The surface this binder covers is formed by two helical stretches of the target, together with a nearby strand and loops. The target is a RusA family crossover junction endodeoxyribonuclease from Deinococcus, possibly just one domain of it, and the binder is a nanobody. Every structure and binding outcome here comes from computation, and none has been measured.

The target sequence: MQTNDVIFEMVLPRRPVSYNARGRPGYRRWKDYIINHAKILWRESILEGSDYYFQIIYICHENPVDVDNIIKGVQDALVGVLYADDVNISDISAHRRFTSEKIIIEELPDKLRNELDNRQQMADTVYFRLCKSRGIGSFT

The starting nanobody: QVQLVESGGGLVQAGGSLRLSCAASGFTSRIDVWYWYRQAPGKEREWVAAINTRRDVTEYADSVKGRFTISRDNAKNTVYLQMNSLKPEDTAVYYCYVQYKNSYWGQGTQVTVSA

Predicted structure:
């Protein structure tokens, strides 16, 4: 929707790890990767408000992680970095597209478009952003 | 036109040190955030370190904390990765990465740590 209300966004040029792998070392490394990337970019106070919109776009070369299994890991990793509790996220969207699909790149967030335009050999990319939520009618 | 060039890789014994450099050219404005990634054969590329040069903040992967230090020379548009106490597990091609207007990857520099 509107990019003018984006509070925070990141592009992660790597494959996500499914929430179903929680308890395994690879999942912990994935969460630490998100935490550390968010910490380098976000040096502000923990957000105090509520009613946030969280969006994920997953660009997959092959053998996708189910998109719903990416959401929780990313949201949890940001607790204590962006916000105190992910209960304050009231809206969520998650999207998976293959690199082989026709993607209208002008409709993508600039950071994601730029990453896809300049990838040499990387297949998978995860983008996310946090925004203010909108009225429920804007989703219908 | 826009380039990132890594240098400083090589062969070193376990416990040794190397200093990597990444020099940027062709960029028209300041690069605020720089990253080091590495890729061992048969593995996915993994993040190593990052520096935000505007806020003077660094972050490191747990596997390298205390051994590696990222730094910069803004006048030369260059970042460095000082790697101490090297282990065979650090063997990889090391890449410089930035997200400026577009994303840019360097071509990589090989680091090999022998037992």
């Amino acid at each position: 929707m509107q990019t003018n209300d984006v509070i925070f966004e990141m592009v992660l040029p790597r494959r996500p790890v499914s929430y179903n792998a929680r308890g395994r070392p690879g999942y912990r490394r994935w969460k630490d990767y998100i935490i550390n990337h968010a910490k380098i970019l976000w040096r502000e106070s923990i957000l105090e408000g509520s009613d946030y919109y969280f969006q994920i776009i997953y660009i997959c070369h092959e053998n996708p992680v189910d998109v719903d299994n990416i959401i929780k890991g990313v949201q949890d990793a940001l607790v204590g970095v962006l916000y105190a509790d992910d209960v304050n996220i009231s809206d969520i969207s998650a999207h998976r597209r293959f690199t082989s699909e026709k993607i209208i790149i002008e409709e993508l967030p600039d950071k994601l478009r730029n990453e896809l335009d300049n990838r040499q050999q990387m297949a998978d990319t995860v983008y996310f952003r946090l925004c203010k939520s909108r009225g429920i009618g804007s989703f219908t | 036109q826009v380039q990132l060039v890594e240098s400083g890789g090589g062969l070193v014994q376990a416990g040794g040190s190397l200093r990597l450099s990444c020099a940027a050219s062709g960029f028209t404005s300041r690069i605020d955030v720089w990253y080091w990634y590495r890729q061992a054969p048969g593995k996915e590329r993994e993040w190593v370190a990052a520096i935000n040069t505007r806020r003077d903040v660094t972050e490191y992967a747990d596997s390298v904390k205390g051994r590696f230090t990222i730094s910069r020379d803004n006048a030369k548009n260059t970042v460095y990765l000082q790697m101490n106490s090297l282990k065979p597990e650090d063997t990889a091609v090391y890449y410089c990465y930035v997200q400026y207007k577009n994303s840019y990857w360097g071509q990589g520099t090989q680091v090999t740590v022998s037992a």

Numbering runs sequentially along each chain, with no antibody scheme. Every change is made in the nanobody, and the starting design is our first running best.

Suppose someone claims that Tyr97→Phe + Ser103→Pro would impair recognition of the target. Is that true? No, predicted recognition stays about steady, and the starting design remains. Both CDR3 residues give up hydrogen bonds to the target's Glu115. Phe97 still rests on the target's Pro13, while Pro103 lies against its Lys111, Asn114 and Glu115, so new packing may offset the lost bonds.

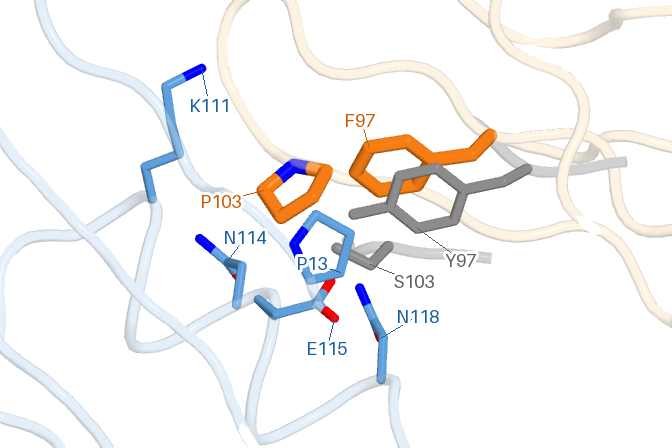
Tyr97→Phe + Ser103→Pro near Pro13, Lys111, Asn114 and Glu115, with old side chains gray, new ones orange and target residues blue. Each close-up shows one of several predicted models, with close polar atoms joined by dashes; the text follows the consensus of the predictions, so the two can differ.

Does Gln99→Glu bring about stronger binding than that of the running best? No, predicted binding weakens. This CDR3 position trades a hydrogen bond to the backbone of the target's Val11 for a salt bridge with its Lys111, and the binder's Tyr97 loses contacts too. Glutamate lacks glutamine's hydrogen-bond donor, and an exposed charge pair may be poor compensation.

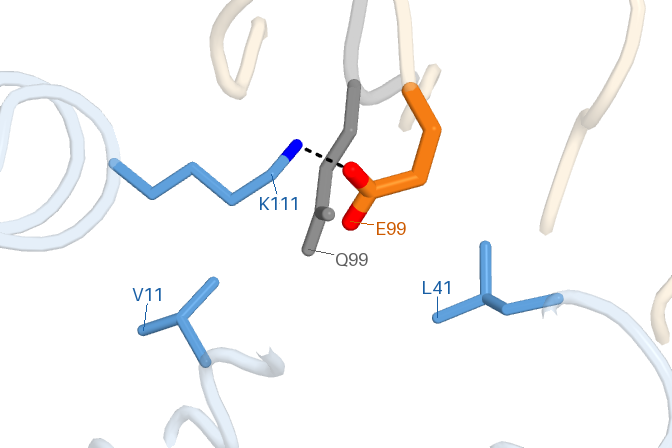
Gln99→Glu near the target's Val11 and Lys111, with the old binder laid onto the new pose.

What does Val57→Tyr + Tyr100→Asp do to recognition? The prediction improves, and this candidate becomes the running best. In CDR2, Val57 touches the target's Ile40 and Arg43, and tyrosine extends that reach to Lys39. A ring can lie well along the hydrocarbon stems of lysine and arginine. Position 100 in CDR3 has no steady contact either way, but we cannot divide the credit.

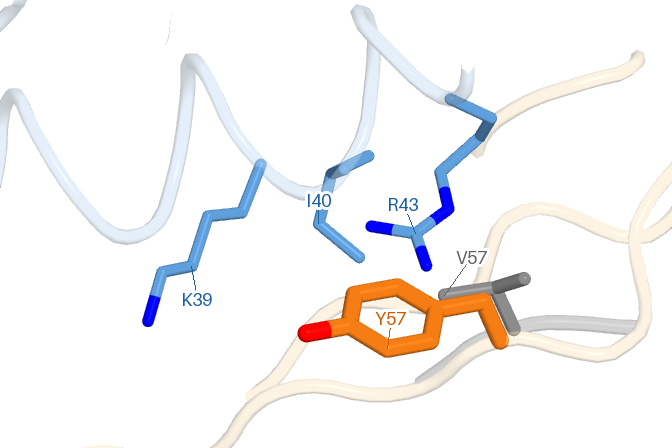
Val57→Tyr beside the target's Lys39, Ile40 and Arg43.

Would you expect Val33→Ile + Tyr35→Val to help this binder engage the target? No, it should hinder engagement badly. In CDR1, Ile33 adds the target's Leu41 to an existing contact with Ile40, but Val35 hardly reaches the target's His37, where the tyrosine ring rests. Losing that ring is a plausible cause, though the pair leaves it unproven.

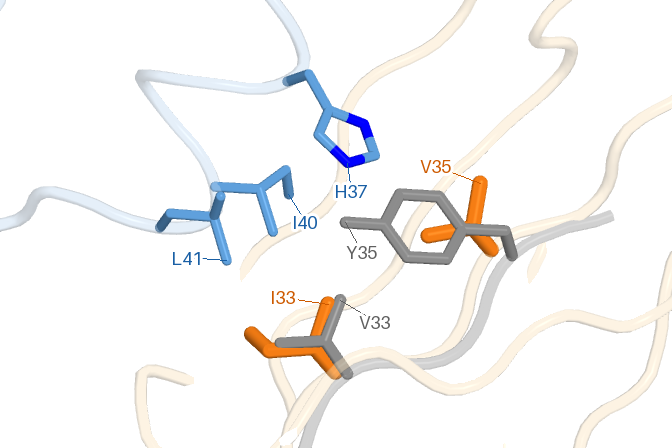
Val33→Ile + Tyr35→Val near the target's His37, Ile40 and Leu41.

Is it true that Asp100→Thr + Ser103→Asp would impair recognition? Yes, predicted recognition falls sharply. Thr100 gains a backbone hydrogen bond to the target's Lys111, while position 103 swaps its hydrogen bond with the target's Glu115 for a nearby like charge. The binder also sheds a negative charge at 100, and this candidate alone cannot tell us which change is costly.

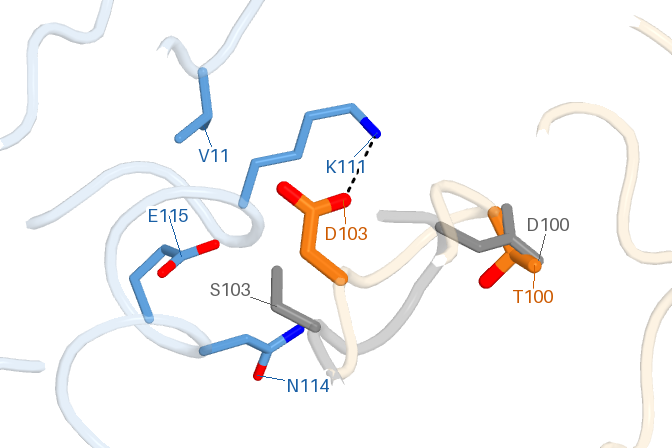
Asp100→Thr + Ser103→Asp near the target's Lys111, Asn114 and Glu115.

Does Tyr57→Arg + Ser103→Ala give stronger binding? No, the modelled binding is weaker. Arg57 keeps only the target's Ile40 as a packing partner and brings positive charge close to its Arg43. Ala103 still touches the target's Glu115 but has no hydroxyl to bond with it. Either loss could contribute.

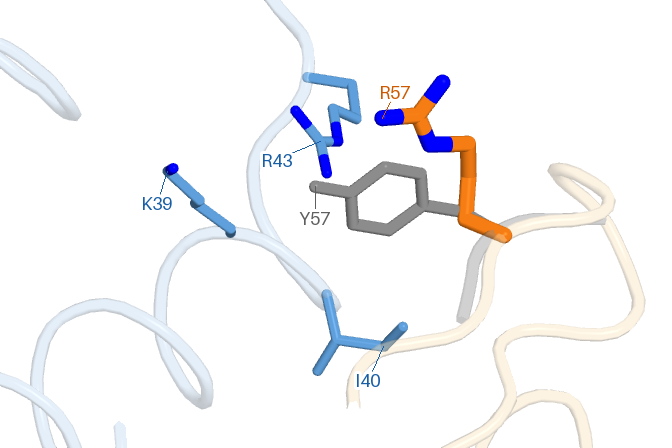
Tyr57→Arg beside the target's Lys39, Ile40 and Arg43.

I wonder how Thr58→Leu + Ser103→Arg affects recognition. Can you tell? It suffers greatly in the prediction. Position 58 in CDR2 only grazes the target's Ile40, before and after. Arg103 forms a salt bridge with the target's Glu115 and hydrogen bonds to the backbone of its Lys111 and Leu112, but the binder's Tyr97 loses its hold on Glu115. The long side chain may disturb its neighbours.

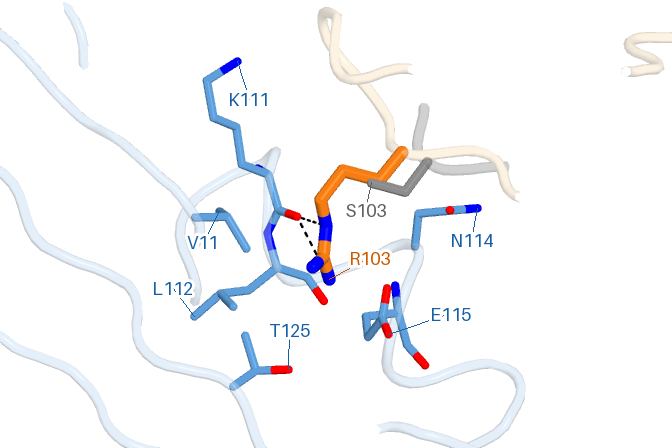
Ser103→Arg among the target's Val11, Lys111, Leu112, Asn114 and Glu115.

Would you expect Ile31→Val + Tyr35→Phe to help? Yes, it should help, and we carry both CDR1 changes forward. Position 31 has no steady target contact, and Phe35 rests on the target's His37 as tyrosine does. Elsewhere, the binder's Val33, Tyr37 and Gln39 gain contacts with the target's Leu41, Pro13 and Gln121, respectively. Dropping the hydroxyl may let the surfaces settle together, although Val31 could contribute.

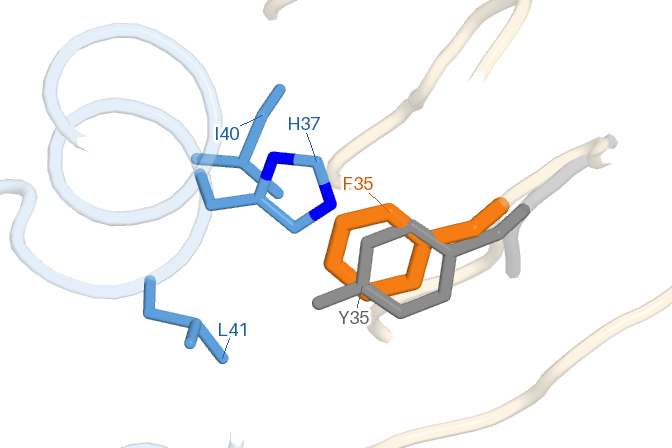
Tyr35→Phe near the target's His37, Ile40 and Leu41.

Now take the claim that Phe35→Tyr + Ile51→Val would impair recognition. Does it hold? It does, with a large predicted loss. The ring at 35 still meets the target's His37, position 51 in CDR2 still only brushes its Ile40, and the binder's Tyr37 leaves the target's Pro13. This fits a preference for phenylalanine, but such small contact differences do not explain so large a drop.

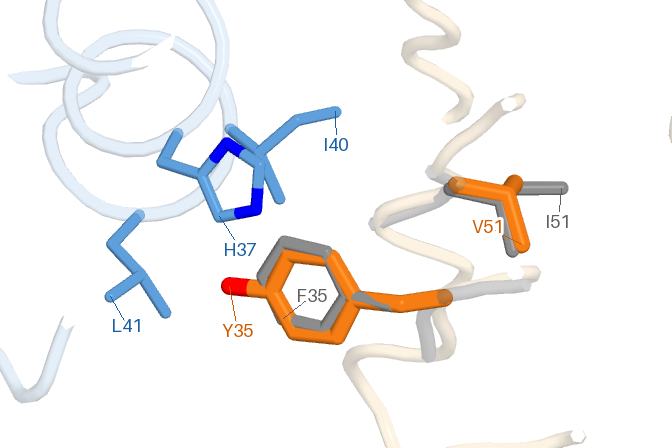
Phe35→Tyr + Ile51→Val near the target's His37, Ile40 and Leu41.

Does Ser103→His make binding stronger? No, predicted binding is far weaker. Histidine keeps a hydrogen bond to the target's Glu115 and adds contacts with its Val11, Lys111 and Asn114, while the binder's Gln99 loses its packing on Lys111. Together with the arginine candidate, this suggests that a bulky residue crowds the site, whatever contacts it adds.

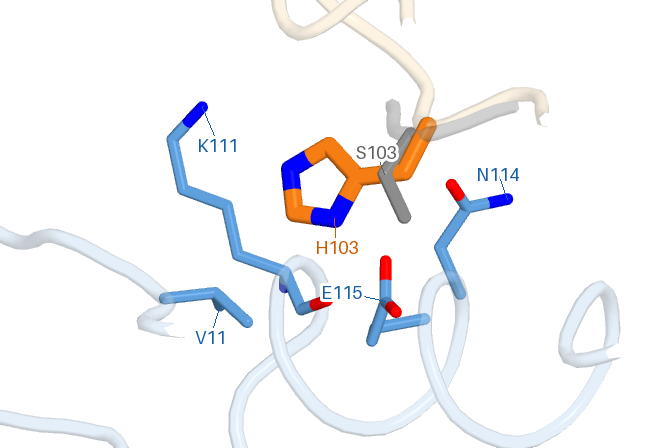
Ser103→His among the target's Val11, Lys111, Asn114 and Glu115.

How does recognition respond to Gln99→Val + Tyr104→Ser? The computed recognition is much poorer. Gln99 bonds to the backbone of the target's Val11 and packs against Val11 and Lys111, whereas short, nonpolar valine makes no steady contact. Position 104 in CDR3 scarcely meets the target's Asn118 in either form. The glutamine is the likelier loss, since replacing it alone also hurts the prediction.

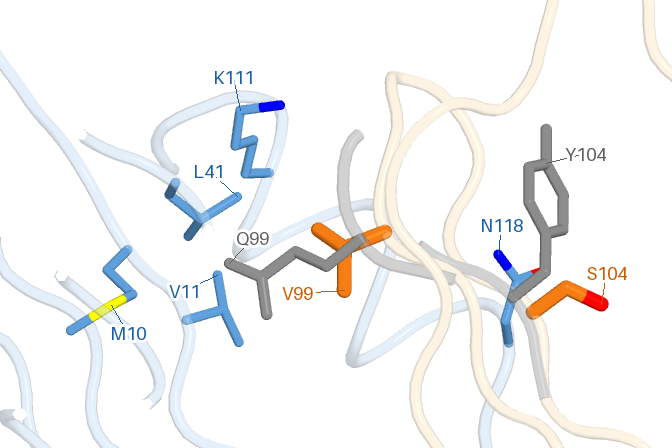
Gln99→Val + Tyr104→Ser near the target's Val11, Lys111 and Asn118.

Should Phe35→Arg + Tyr57→Glu help the binder engage? No, engagement is predicted to be far worse. Charged side chains replace the two rings that cover the target's His37 and its Lys39, Ile40 and Arg43. The complex has no reliable predicted arrangement, so we cannot read new contacts from it.

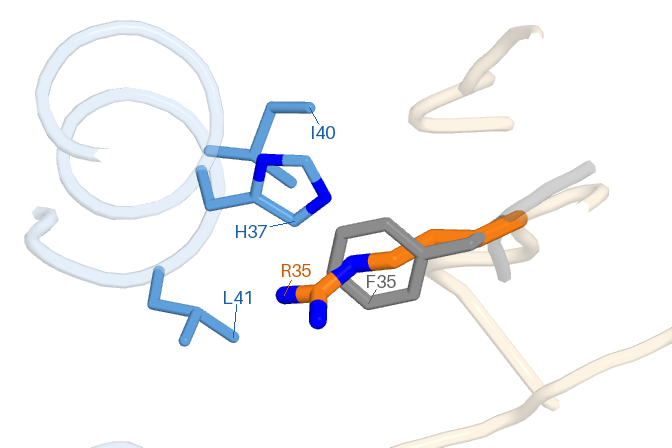
Phe35→Arg near the target's His37, Ile40 and Leu41.

Someone says Lys101→Gln would impair recognition. Do you agree? The prediction does not: recognition is essentially unchanged, and the running best stays. Both side chains make only glancing contact with the target's Lys111, so this CDR3 charge appears to matter little.

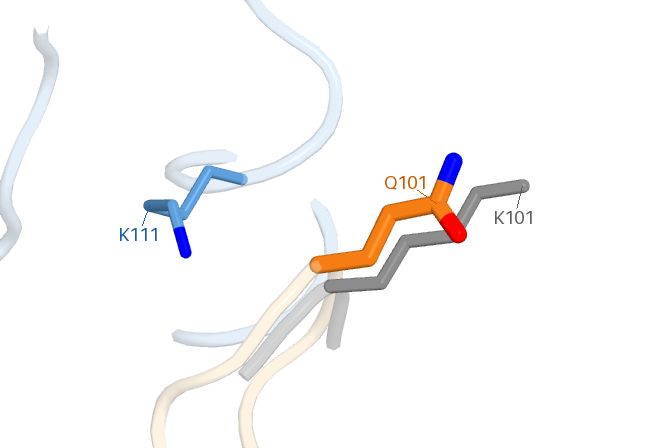
Lys101→Gln near the target's Lys111.

Does Ala50→Ile produce stronger binding? No, modelled binding weakens greatly. This CDR2 alanine sits against the target's Ile40. Isoleucine also reaches its Asn36 and His37, while the binder's Glu59 loses contact with Ile40. The space probably suits a methyl group better than a branched chain.

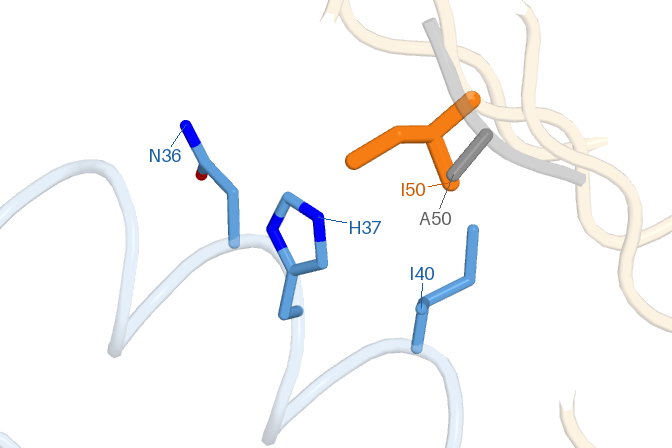
Ala50→Ile against the target's Asn36, His37 and Ile40.

What would you make of the effect of Phe35→Ile on recognition? Predicted recognition suffers badly. Isoleucine, like valine earlier, all but loses contact with the target's His37. Here the change stands alone, so we can infer that hydrophobicity is not enough and that the reach and flat face of the ring matter.

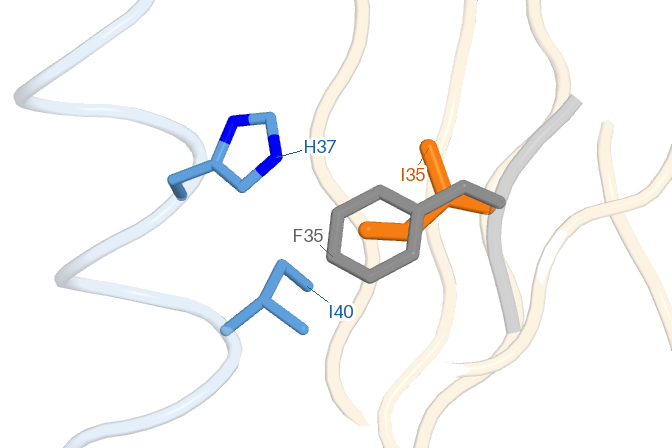
Phe35→Ile near the target's His37 and Ile40.

Would you expect Arg55→Tyr to aid engagement? Yes, it should, and this becomes the running best. The CDR2 position gives up a salt bridge with the target's Glu44 but keeps its packing against Arg43. A neutral ring may be a better neighbour for that arginine than another positive charge, by enough to outweigh the lost bridge.

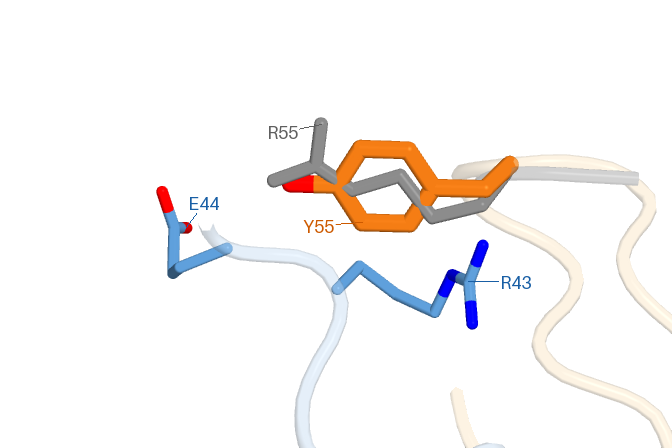
Arg55→Tyr beside the target's Arg43 and Glu44.

True or false: Asn52→Lys + Tyr97→Leu would impair recognition? True, and the predicted loss is large. In CDR2, Asn52 hydrogen-bonds to the backbone of the target's Ile40, whereas lysine merely lies against its Arg43. Leu97 loses the tyrosine's contacts with the target's Pro13 and Glu115. Both halves of the interface give something up, so neither change can take all the blame.

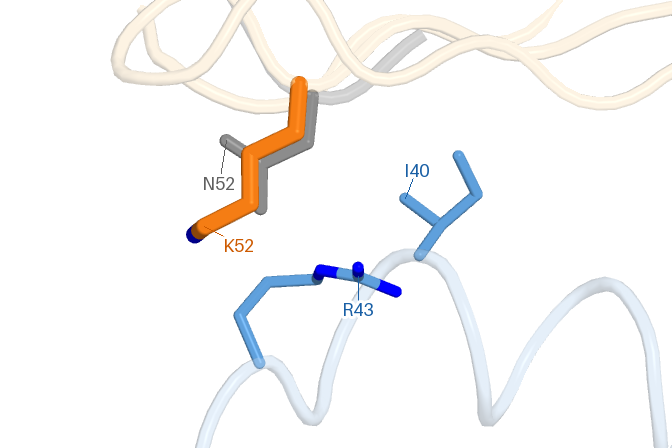
Asn52→Lys near the target's Ile40 and Arg43.

Does Ser103→Asp, on its own, bring about stronger binding? No, predicted binding roughly matches the running best, which we keep. Aspartate loses serine's hydrogen bond to the target's Glu115 and sets a like charge beside it, yet still packs there and makes a backbone bond to the target's Asn114. This points toward Asp100→Thr as the trouble in the earlier pair, though the binder has since changed elsewhere.

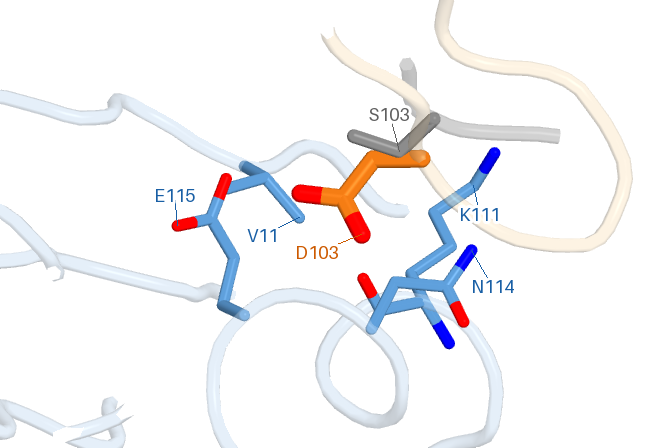
Ser103→Asp near the target's Lys111, Asn114 and Glu115.

The best design overall therefore carries Ile31→Val + Tyr35→Phe + Arg55→Tyr + Val57→Tyr + Tyr100→Asp. Its predicted binding is far better than that of the start, and its interface is modelled with confidence.

The final nanobody: QVQLVESGGGLVQAGGSLRLSCAASGFTSRVDVWFWYRQAPGKEREWVAAINTRYDYTEYADSVKGRFTISRDNAKNTVYLQMNSLKPEDTAVYYCYVQDKNSYWGQGTQVTVSA

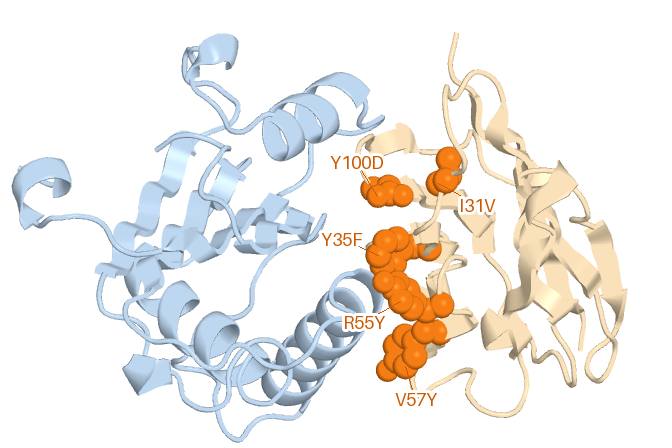
The whole final complex, with the target pale blue, the binder pale orange and the side chains that differ from the start as orange spheres.

So what does this target want from a binder? Along the helix bearing its His37 and Ile40, and out to its Arg43, the predictions favor aromatic rings: phenylalanine at binder position 35 and tyrosines at 55 and 57. They favor a small alanine at 50, and every improved design keeps the backbone bond made by Asn52. The framework's Tyr37 and Trp47 also cover this helix, though neither is varied here.

On the other half, the predictions favor a ring at binder position 97 against the target's Pro13, glutamine at 99 to bond with the backbone of the target's Val11, and a compact residue at 103 beside the target's Glu115. Aspartate at 100 is worth keeping, although its role is not isolated.

They argue against aliphatic or charged replacements at 35, bulk at 50 or 103, and positive charge next to the target's Arg43. A new salt bridge or a longer list of contacts does not by itself make predicted binding stronger.